# Designing a minibinder for a DUF5333 protein

A partner for this site has to cover greasy side chains while coping with the charges around them. The target, a DUF5333 domain-containing protein from Pararhodobacter zhoushanensis, offers a largely helical surface where leucines, a valine and a tyrosine lie among several arginines and an aspartate. Every structure and every effect on binding described here is computed, not measured.

Target sequence: MSIKHAAFGAVVAATLGIAAPVQATSQEEINATLQADPQIWRDLFSLAVADEIRKNCETIEARTLRATGFVLGLYNEARSRGYSRQEIRAFQTADSTETRMRAEVMAYFAEHGVREGAPDTYCALGLSEIAAGSQAGELLRAR

Starting binder, 85 residues: RNSFDFGSIFFEILETLPDDVGDEVERELVYLYAAFIDEMRRSSRGQRRRVERRWRRRIERFLERHNLDPDEVEEAFERIVRRFR

Predicted structure:
């Protein structure tokens, strides 16, 4: 985690100059921390892009075992930060996580010519991701 | 729609495990489910009940070997089966 941003939380602690008591971290704080983590968020974004492509393109399928290893890697990274299984699941399903992810995926698709209701545009992006060897493309295979 | 969200189902399976389950048991269980899903996708409609029965038995035996309650995971198994109907 070489590029983790702690500006918001660290600034608050430094400006108060008070030794903080040990406190339970709220789920809202956990969600915000994981959403702000560049590695966690980028990996989750790649998974969401791949998932949306395969759902909308019948000629592209998930590489199931590869995708499973990718999900486990993402999960284990969050566990290494001390979060429980329940906390990670709650992060993944949180409304704020899903709303932000949906917006970013939709913007990415619009940038790359994907149109809702036009499966061939999803397939074109999927083939491009596969050919580029992007993180999302590594999870997909053309049939 | 008869596809699965990979993150959602696997995080759900992992959530049902006791916190003291080792990383290796977690990995093996998730890969068992991944293999089950993969074979279901590749199977014809006529073969799916046989595939389902074989994988149910495999997963149940795995859970028994590791002293895990098969009832906790059976719901996830049935949700997968339902998505192939």

Each variant is compared with the parent sequence, meaning the best design so far, and stays behind unless it is said to be carried forward. Mutated positions always belong to the binder.

## The first helix and its neighbours

Binder L14 rests on target Y75 and hydrogen-bonds through its backbone to target R85. What does L to V at position 14 do?

Result: The ranking is about level. Valine trades contact with target Y75 for packing on R85 and keeps the backbone bond. Binder F10 now reaches Y75, which may compensate.

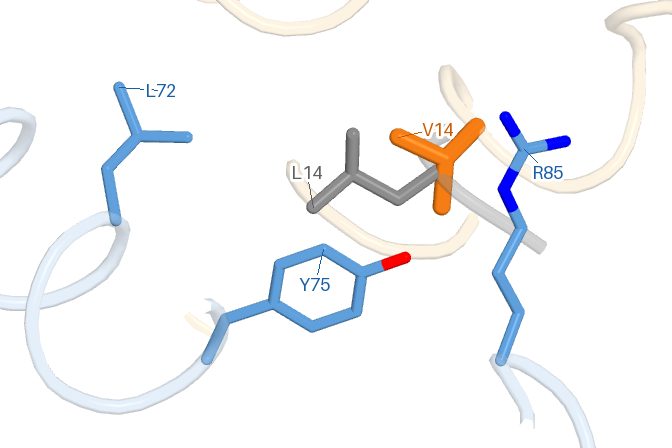
L to V at position 14 near target L72, Y75 and R85, with the old side chain gray, the new one orange and target residues blue. Throughout, dashed lines are the polar contacts of just the one model drawn; the text follows the consensus of the predictions, so the two can differ.

Binder D5, in the N-terminal loop, lies close to target D51. How does D to S at position 5 fare?

Result: It ranks far better and becomes the parent sequence. Serine only grazes target D51 and R54, so the likely benefit is relief from repulsion between two negative charges.

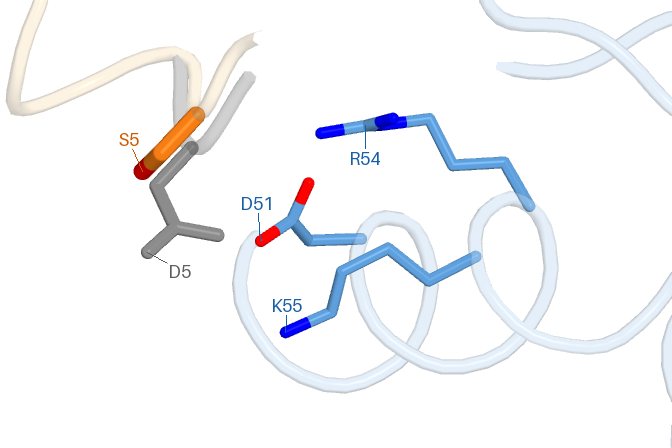
D to S at position 5, with target D51, R54 and K55.

Binder G7 hardly reaches target Q92, while loop residue D19 forms a salt bridge with target R85. What follows from G to Q at position 7 with D to S at position 19?

Result: This variant is inferior by the score. Glutamine gains contact with target L47, but serine loses the salt bridge. That loss may be the cost, though neither mutation is tested alone.

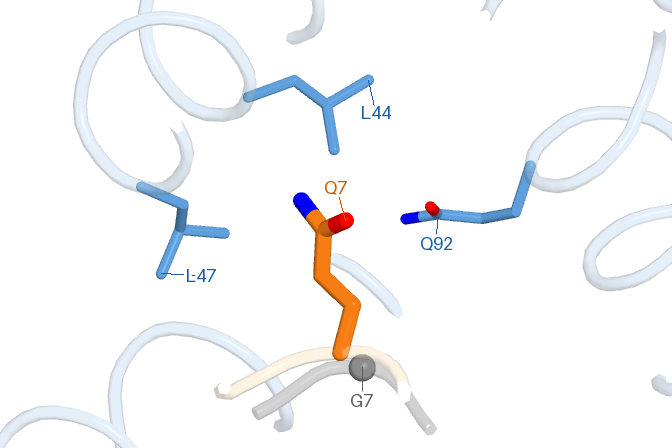
G to Q at position 7, with target L44, L47 and Q92.

Binder F10 covers target V71, L72 and Y75, and Y31 in the second helix lies against target T68 and L72. Consider F to L at position 10 with Y to I at position 31: which way does the ranking go?

Result: It ranks worse. Leucine loses target L72 and isoleucine loses T68, suggesting that the smaller side chains together cover this surface less fully than the rings.

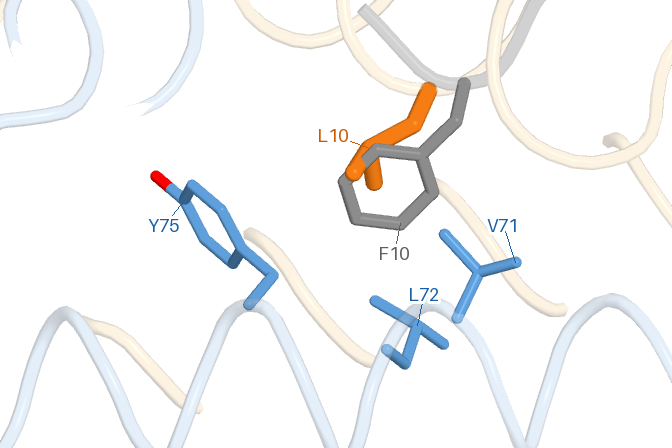
F to L at position 10, with target V71, L72 and Y75.

Binder N2 brushes target R54 and K55, and D38 sits on target T64. What about N to F at position 2 with D to Q at position 38?

Result: The pair is predicted to destabilize the complex. Phenylalanine finds no lasting partner, glutamine still touches target T64, and binder F10 slips off target L72 and Y75. A largely exposed greasy ring could be part of the cost.

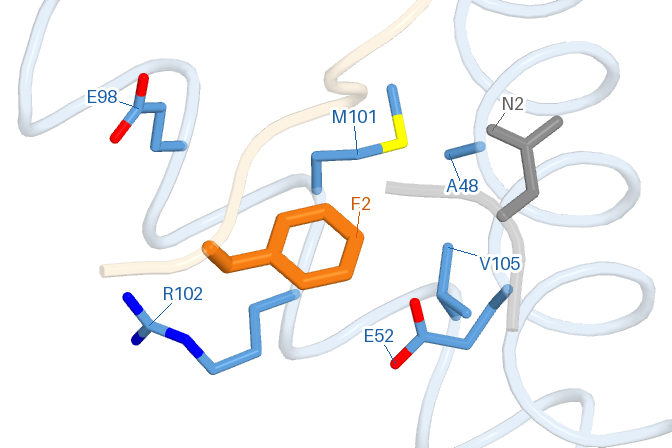
N to F at position 2 near target E98, M101 and R102, with the old binder overlaid on the new pose.

Binder F11 nestles among target Y75, I88, R89 and Q92, while N2 has only its faint contacts. How do N to I at position 2 and F to Y at position 11 compare with the parent sequence?

Result: They rank far worse. Tyrosine keeps the same neighbours, and isoleucine reaches a different patch, target A48, R102 and V105. A poorly accommodated hydroxyl or a displaced loop could be responsible; the contacts do not settle it.

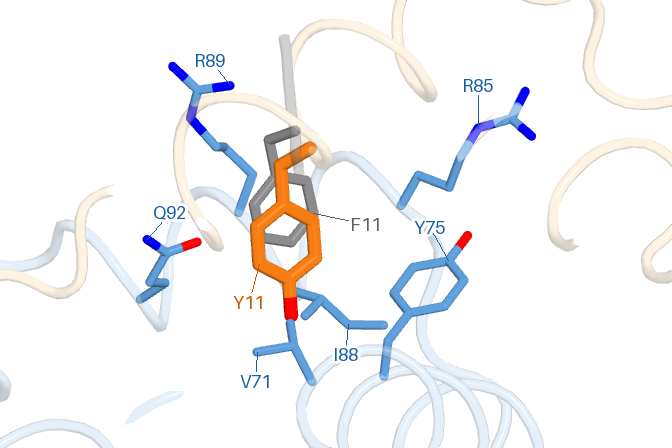
F to Y at position 11, with target Y75, I88, R89 and Q92.

## The faces of both helices and the loop between them

Binder D19 pairs with target R85, and Y31 touches target T68 and L72. What happens with D to E at position 19 and Y to F at position 31?

Result: Superior by the score, this variant is carried forward. Glutamate packs on target R85 and hydrogen-bonds to its backbone, while phenylalanine adds target L65 and G69. A ring without a hydroxyl may sit more snugly, but either mutation could supply the gain.

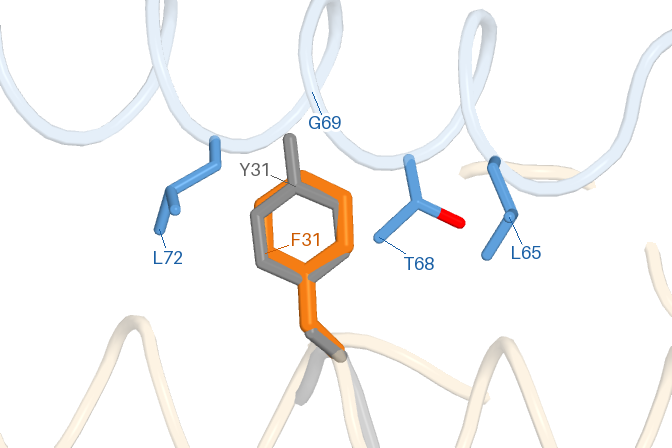
Y to F at position 31, with target L65, T68, G69 and L72.

Binder E15 lies along target R89 and forms a salt bridge with it. What is the effect of E to L at position 15?

Result: The mutation is predicted to destabilize the complex greatly. Leucine touches target R85 and R89 but cannot pair with their charges, the likely reason. Binder F10 also shifts off target V71, L72 and Y75.

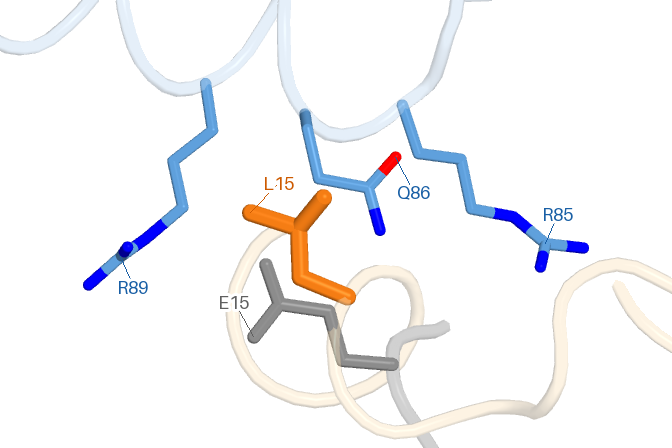
E to L at position 15, with target R85, Q86 and R89.

Binder E12 makes only glancing contact with target R89. Where does E to H at position 12 land?

Result: It ranks far worse. Histidine is similarly peripheral, and binder F11 and L14 lose packing on target R89 and R85. Direct contacts explain little of so large a drop; longer-range attraction between glutamate and the arginines may matter.

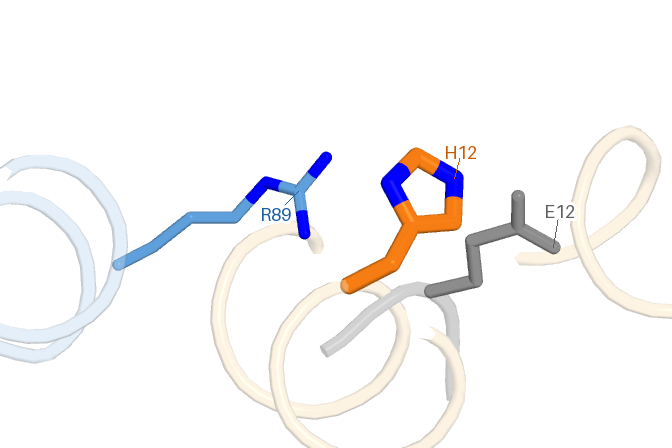
E to H at position 12, with target R89.

Binder G7 still just skims target Q92, and D23 in the second helix has no consistent target contact. What comes of G to L at position 7 with D to P at position 23?

Result: The pair is predicted to stabilize the complex and joins the parent sequence. Leucine meets target L47 and Q92, plausibly filling space with a greasier group than the earlier glutamine. Proline stays clear of the target but might help by stiffening the backbone.

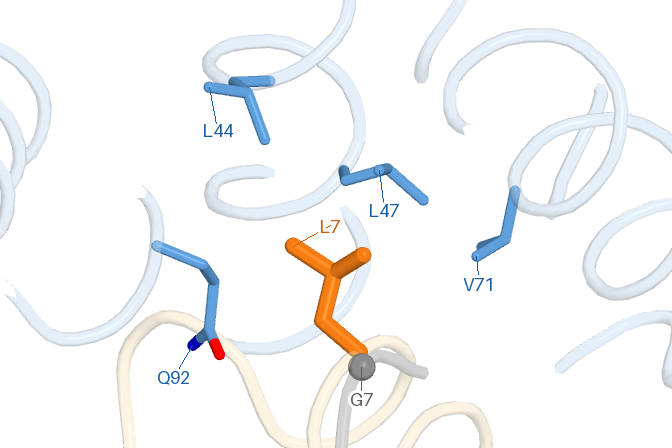
G to L at position 7, with target L44, L47, V71 and Q92.

Binder F31 now lies across target T68, G69 and L72. How does F to N at position 31 rank?

Result: Worse than the parent sequence. Asparagine scarcely reaches target T68 and L72, and binder R27 and V30 each lose a contact. This patch appears to favor a broad nonpolar surface.

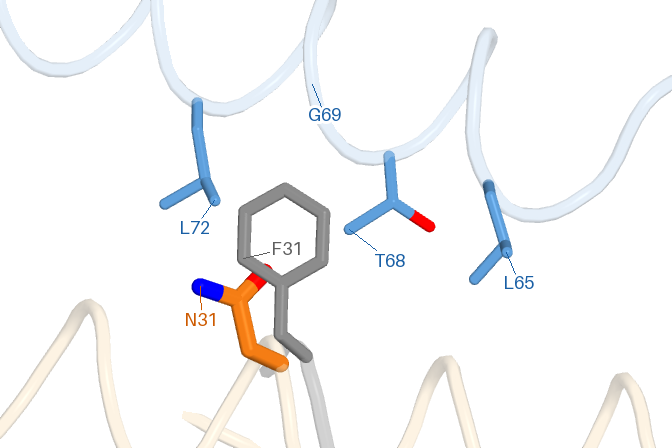
F to N at position 31, with target L65, T68, G69 and L72.

Binder L17 bonds through its backbone to target R85, and E19 now only brushes target R85 and Q86. What do L to T at position 17 and E to Q at position 19 bring?

Result: The variant is inferior by the score. Threonine keeps the backbone bond and glutamine packs on target R85, but binder P18 loses its bond to R85 and E26 leaves target Y75. The loop may be disturbed, or may miss its negative charge.

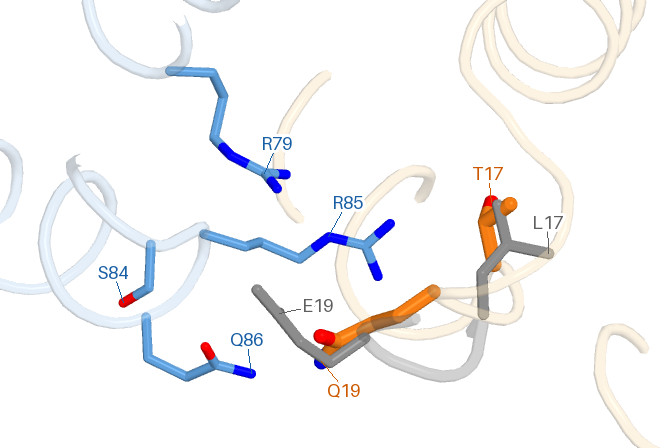
L to T at position 17 and E to Q at position 19, with target R79, R85 and Q86.

## The N-terminal loop and the arginine-rich edge

Binder R1 lightly touches target K55. What does R to K at position 1 do?

Result: The ranking hardly moves. Lysine keeps the charge and merely grazes target R102, as might be expected of a loosely held terminus.

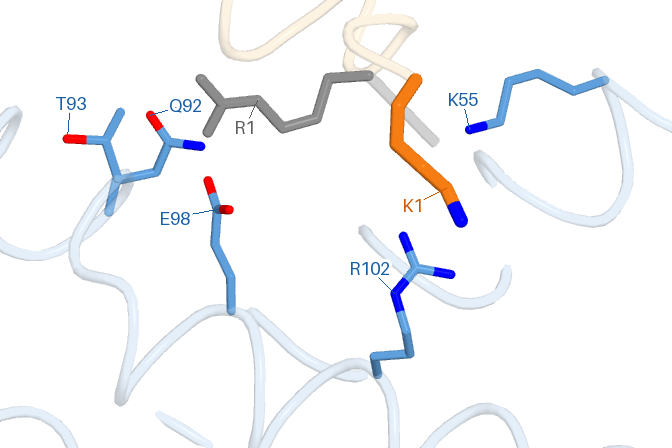
R to K at position 1, with target K55, E98 and R102.

Binder E15 retains its salt bridge to target R89. How does E to H at position 15 fare?

Result: It ranks worse. Histidine leans on target R89 without a salt bridge. As with leucine, contact alone seems unable to replace the negative charge.

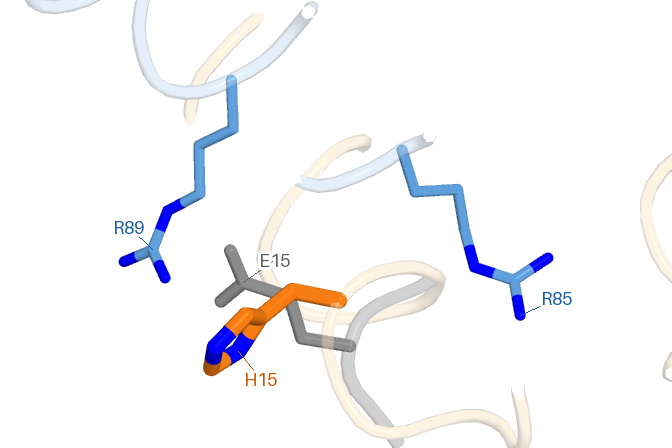
E to H at position 15, with target R85 and R89.

Binder R1 is barely in reach of target K55, while F4 sits against target L44, Q92, E98 and M101. What follows from R to M at position 1 with F to E at position 4?

Result: This variant ranks better and is the new parent sequence. Methionine has no steady partner, but the backbone of binder E4 bonds to target R54, and that of F6 to target D51. The loop may settle more favorably, although the two mutations cannot be separated.

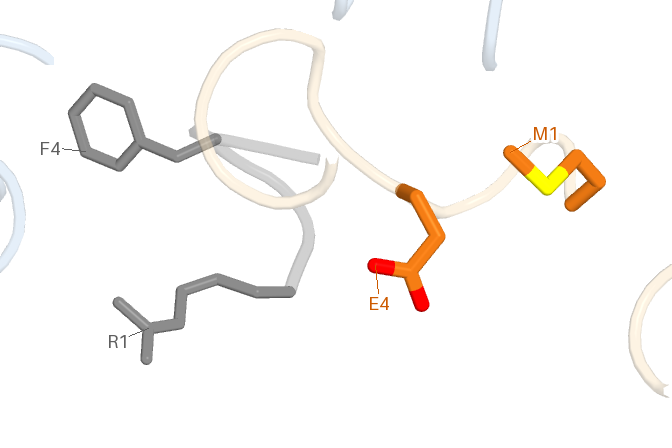
R to M at position 1 and F to E at position 4, with the old binder overlaid on the new pose and no target residue near enough to draw.

Binder L14 touches target Y75 and R85, whereas V25 has no regular target contact. What about L to I at position 14 with V to I at position 25?

Result: By the score, the two designs are roughly equal. Binder I14 keeps both partners and the backbone bond to target R85, and I25 stays off the target. Position 14 seems tolerant of different branched aliphatic side chains.

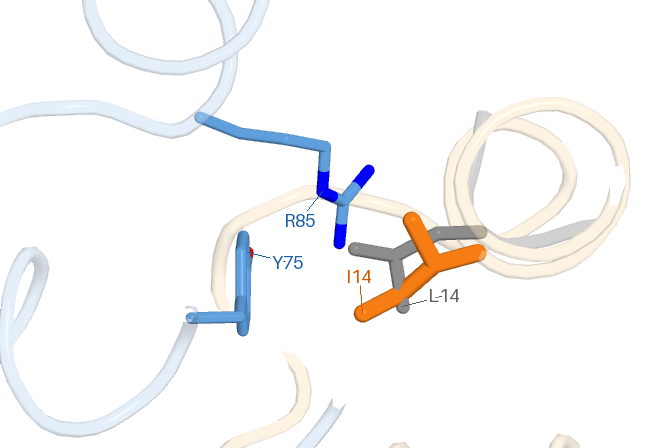
L to I at position 14, with target Y75 and R85.

Binder S5 skims target D51, R54 and K55. Binder E26 hydrogen-bonds to target Y75 and forms salt bridges with R79 and R85. How do S to Q at position 5 and E to I at position 26 affect the design?

Result: They are predicted to destabilize the complex severely. Isoleucine loses all three polar links, a plausible major cost. Glutamine finds no steady partner, and binder E4 and F6 lose contacts, so it may contribute too.

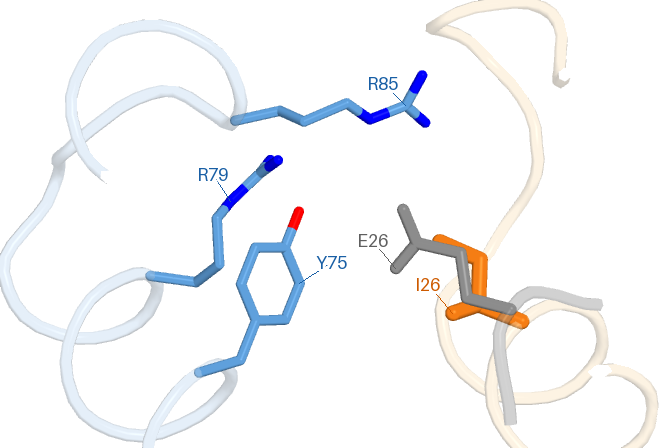
E to I at position 26, with target Y75, R79 and R85.

Binder N2 now bonds through its backbone to target R54. What is the effect of N to L at position 2?

Result: The variant ranks worse. Leucine moves onto target E98 and M101, giving up the R54 bond, and binder F6 loses target A50 and D51. A greasy residue here probably draws the loop away from its better position.

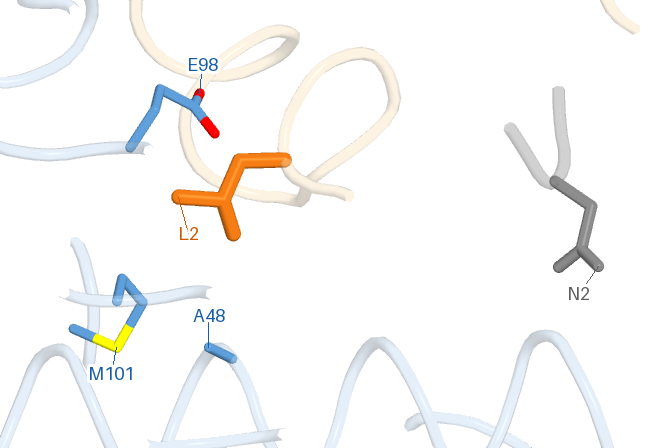
N to L at position 2 near target A48, E98 and M101, with the old binder overlaid on the new pose.

Binder F11 contacts target Y75, I88 and R89, and the L17 backbone bonds to target R85. What happens with F to L at position 11 and L to I at position 17?

Result: This variant is far inferior by the score. Isoleucine keeps the backbone bond, but leucine loses target Y75 and I88, touching only R89 and Q92. Poorer filling of that pocket is a reasonable guess, though position 17 may share the cost.

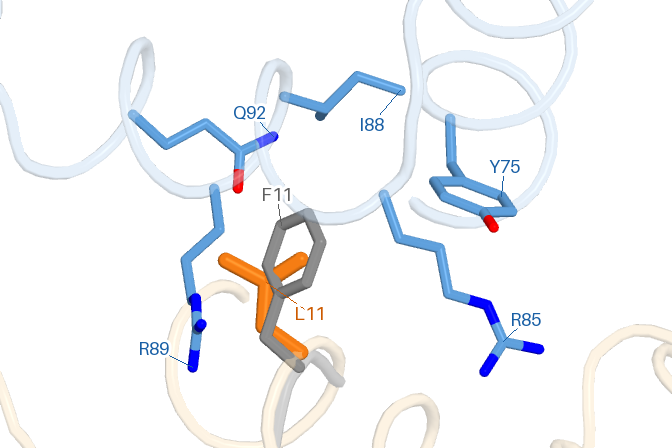
F to L at position 11, with target Y75, R85, I88, R89 and Q92.

## What the target wants

The best design carries M1, E4, S5, L7, E19, P23 and F31. It ranks far better than the start, and its interface is predicted with confidence.

Final sequence: MNSESFLSIFFEILETLPEDVGPEVERELVFLYAAFIDEMRRSSRGQRRRVERRWRRRIERFLERHNLDPDEVEEAFERIVRRFR

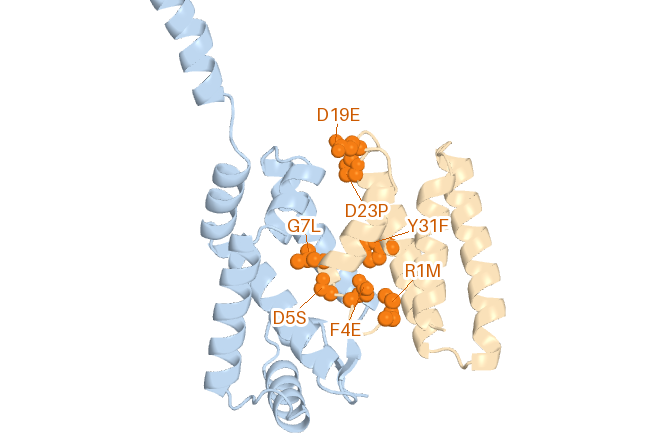
The final complex, with the target pale blue, the binder pale orange and the side chains that differ from the start as orange spheres.

The predictions favor a nonpolar core. Binder F6 and L7 cover the area around target L47, F10 spans target V71, L72 and Y75, F11 sits by target Y75 and I88, and F31 lies on target T68, G69 and L72. Variants that shrink the rings at 10, 11 or 31 rank worse, although only 31 is tested alone. Position 14 accepts leucine, valine or isoleucine.

Around that core, the predictions favor acids facing the target's arginines: binder E15 for R89, E26 for R79 and R85, E12 nearby, and perhaps E19. Backbone bonds from binder positions 14, 17 and 18 also hold target R85.

In the N-terminal loop, they favor a small neutral residue at position 5 and backbone bonds to target D51, R54 and K55. The things to avoid are an acid beside target D51, a greasy side chain at binder position 2, and the loss of negative charge near the arginine cluster.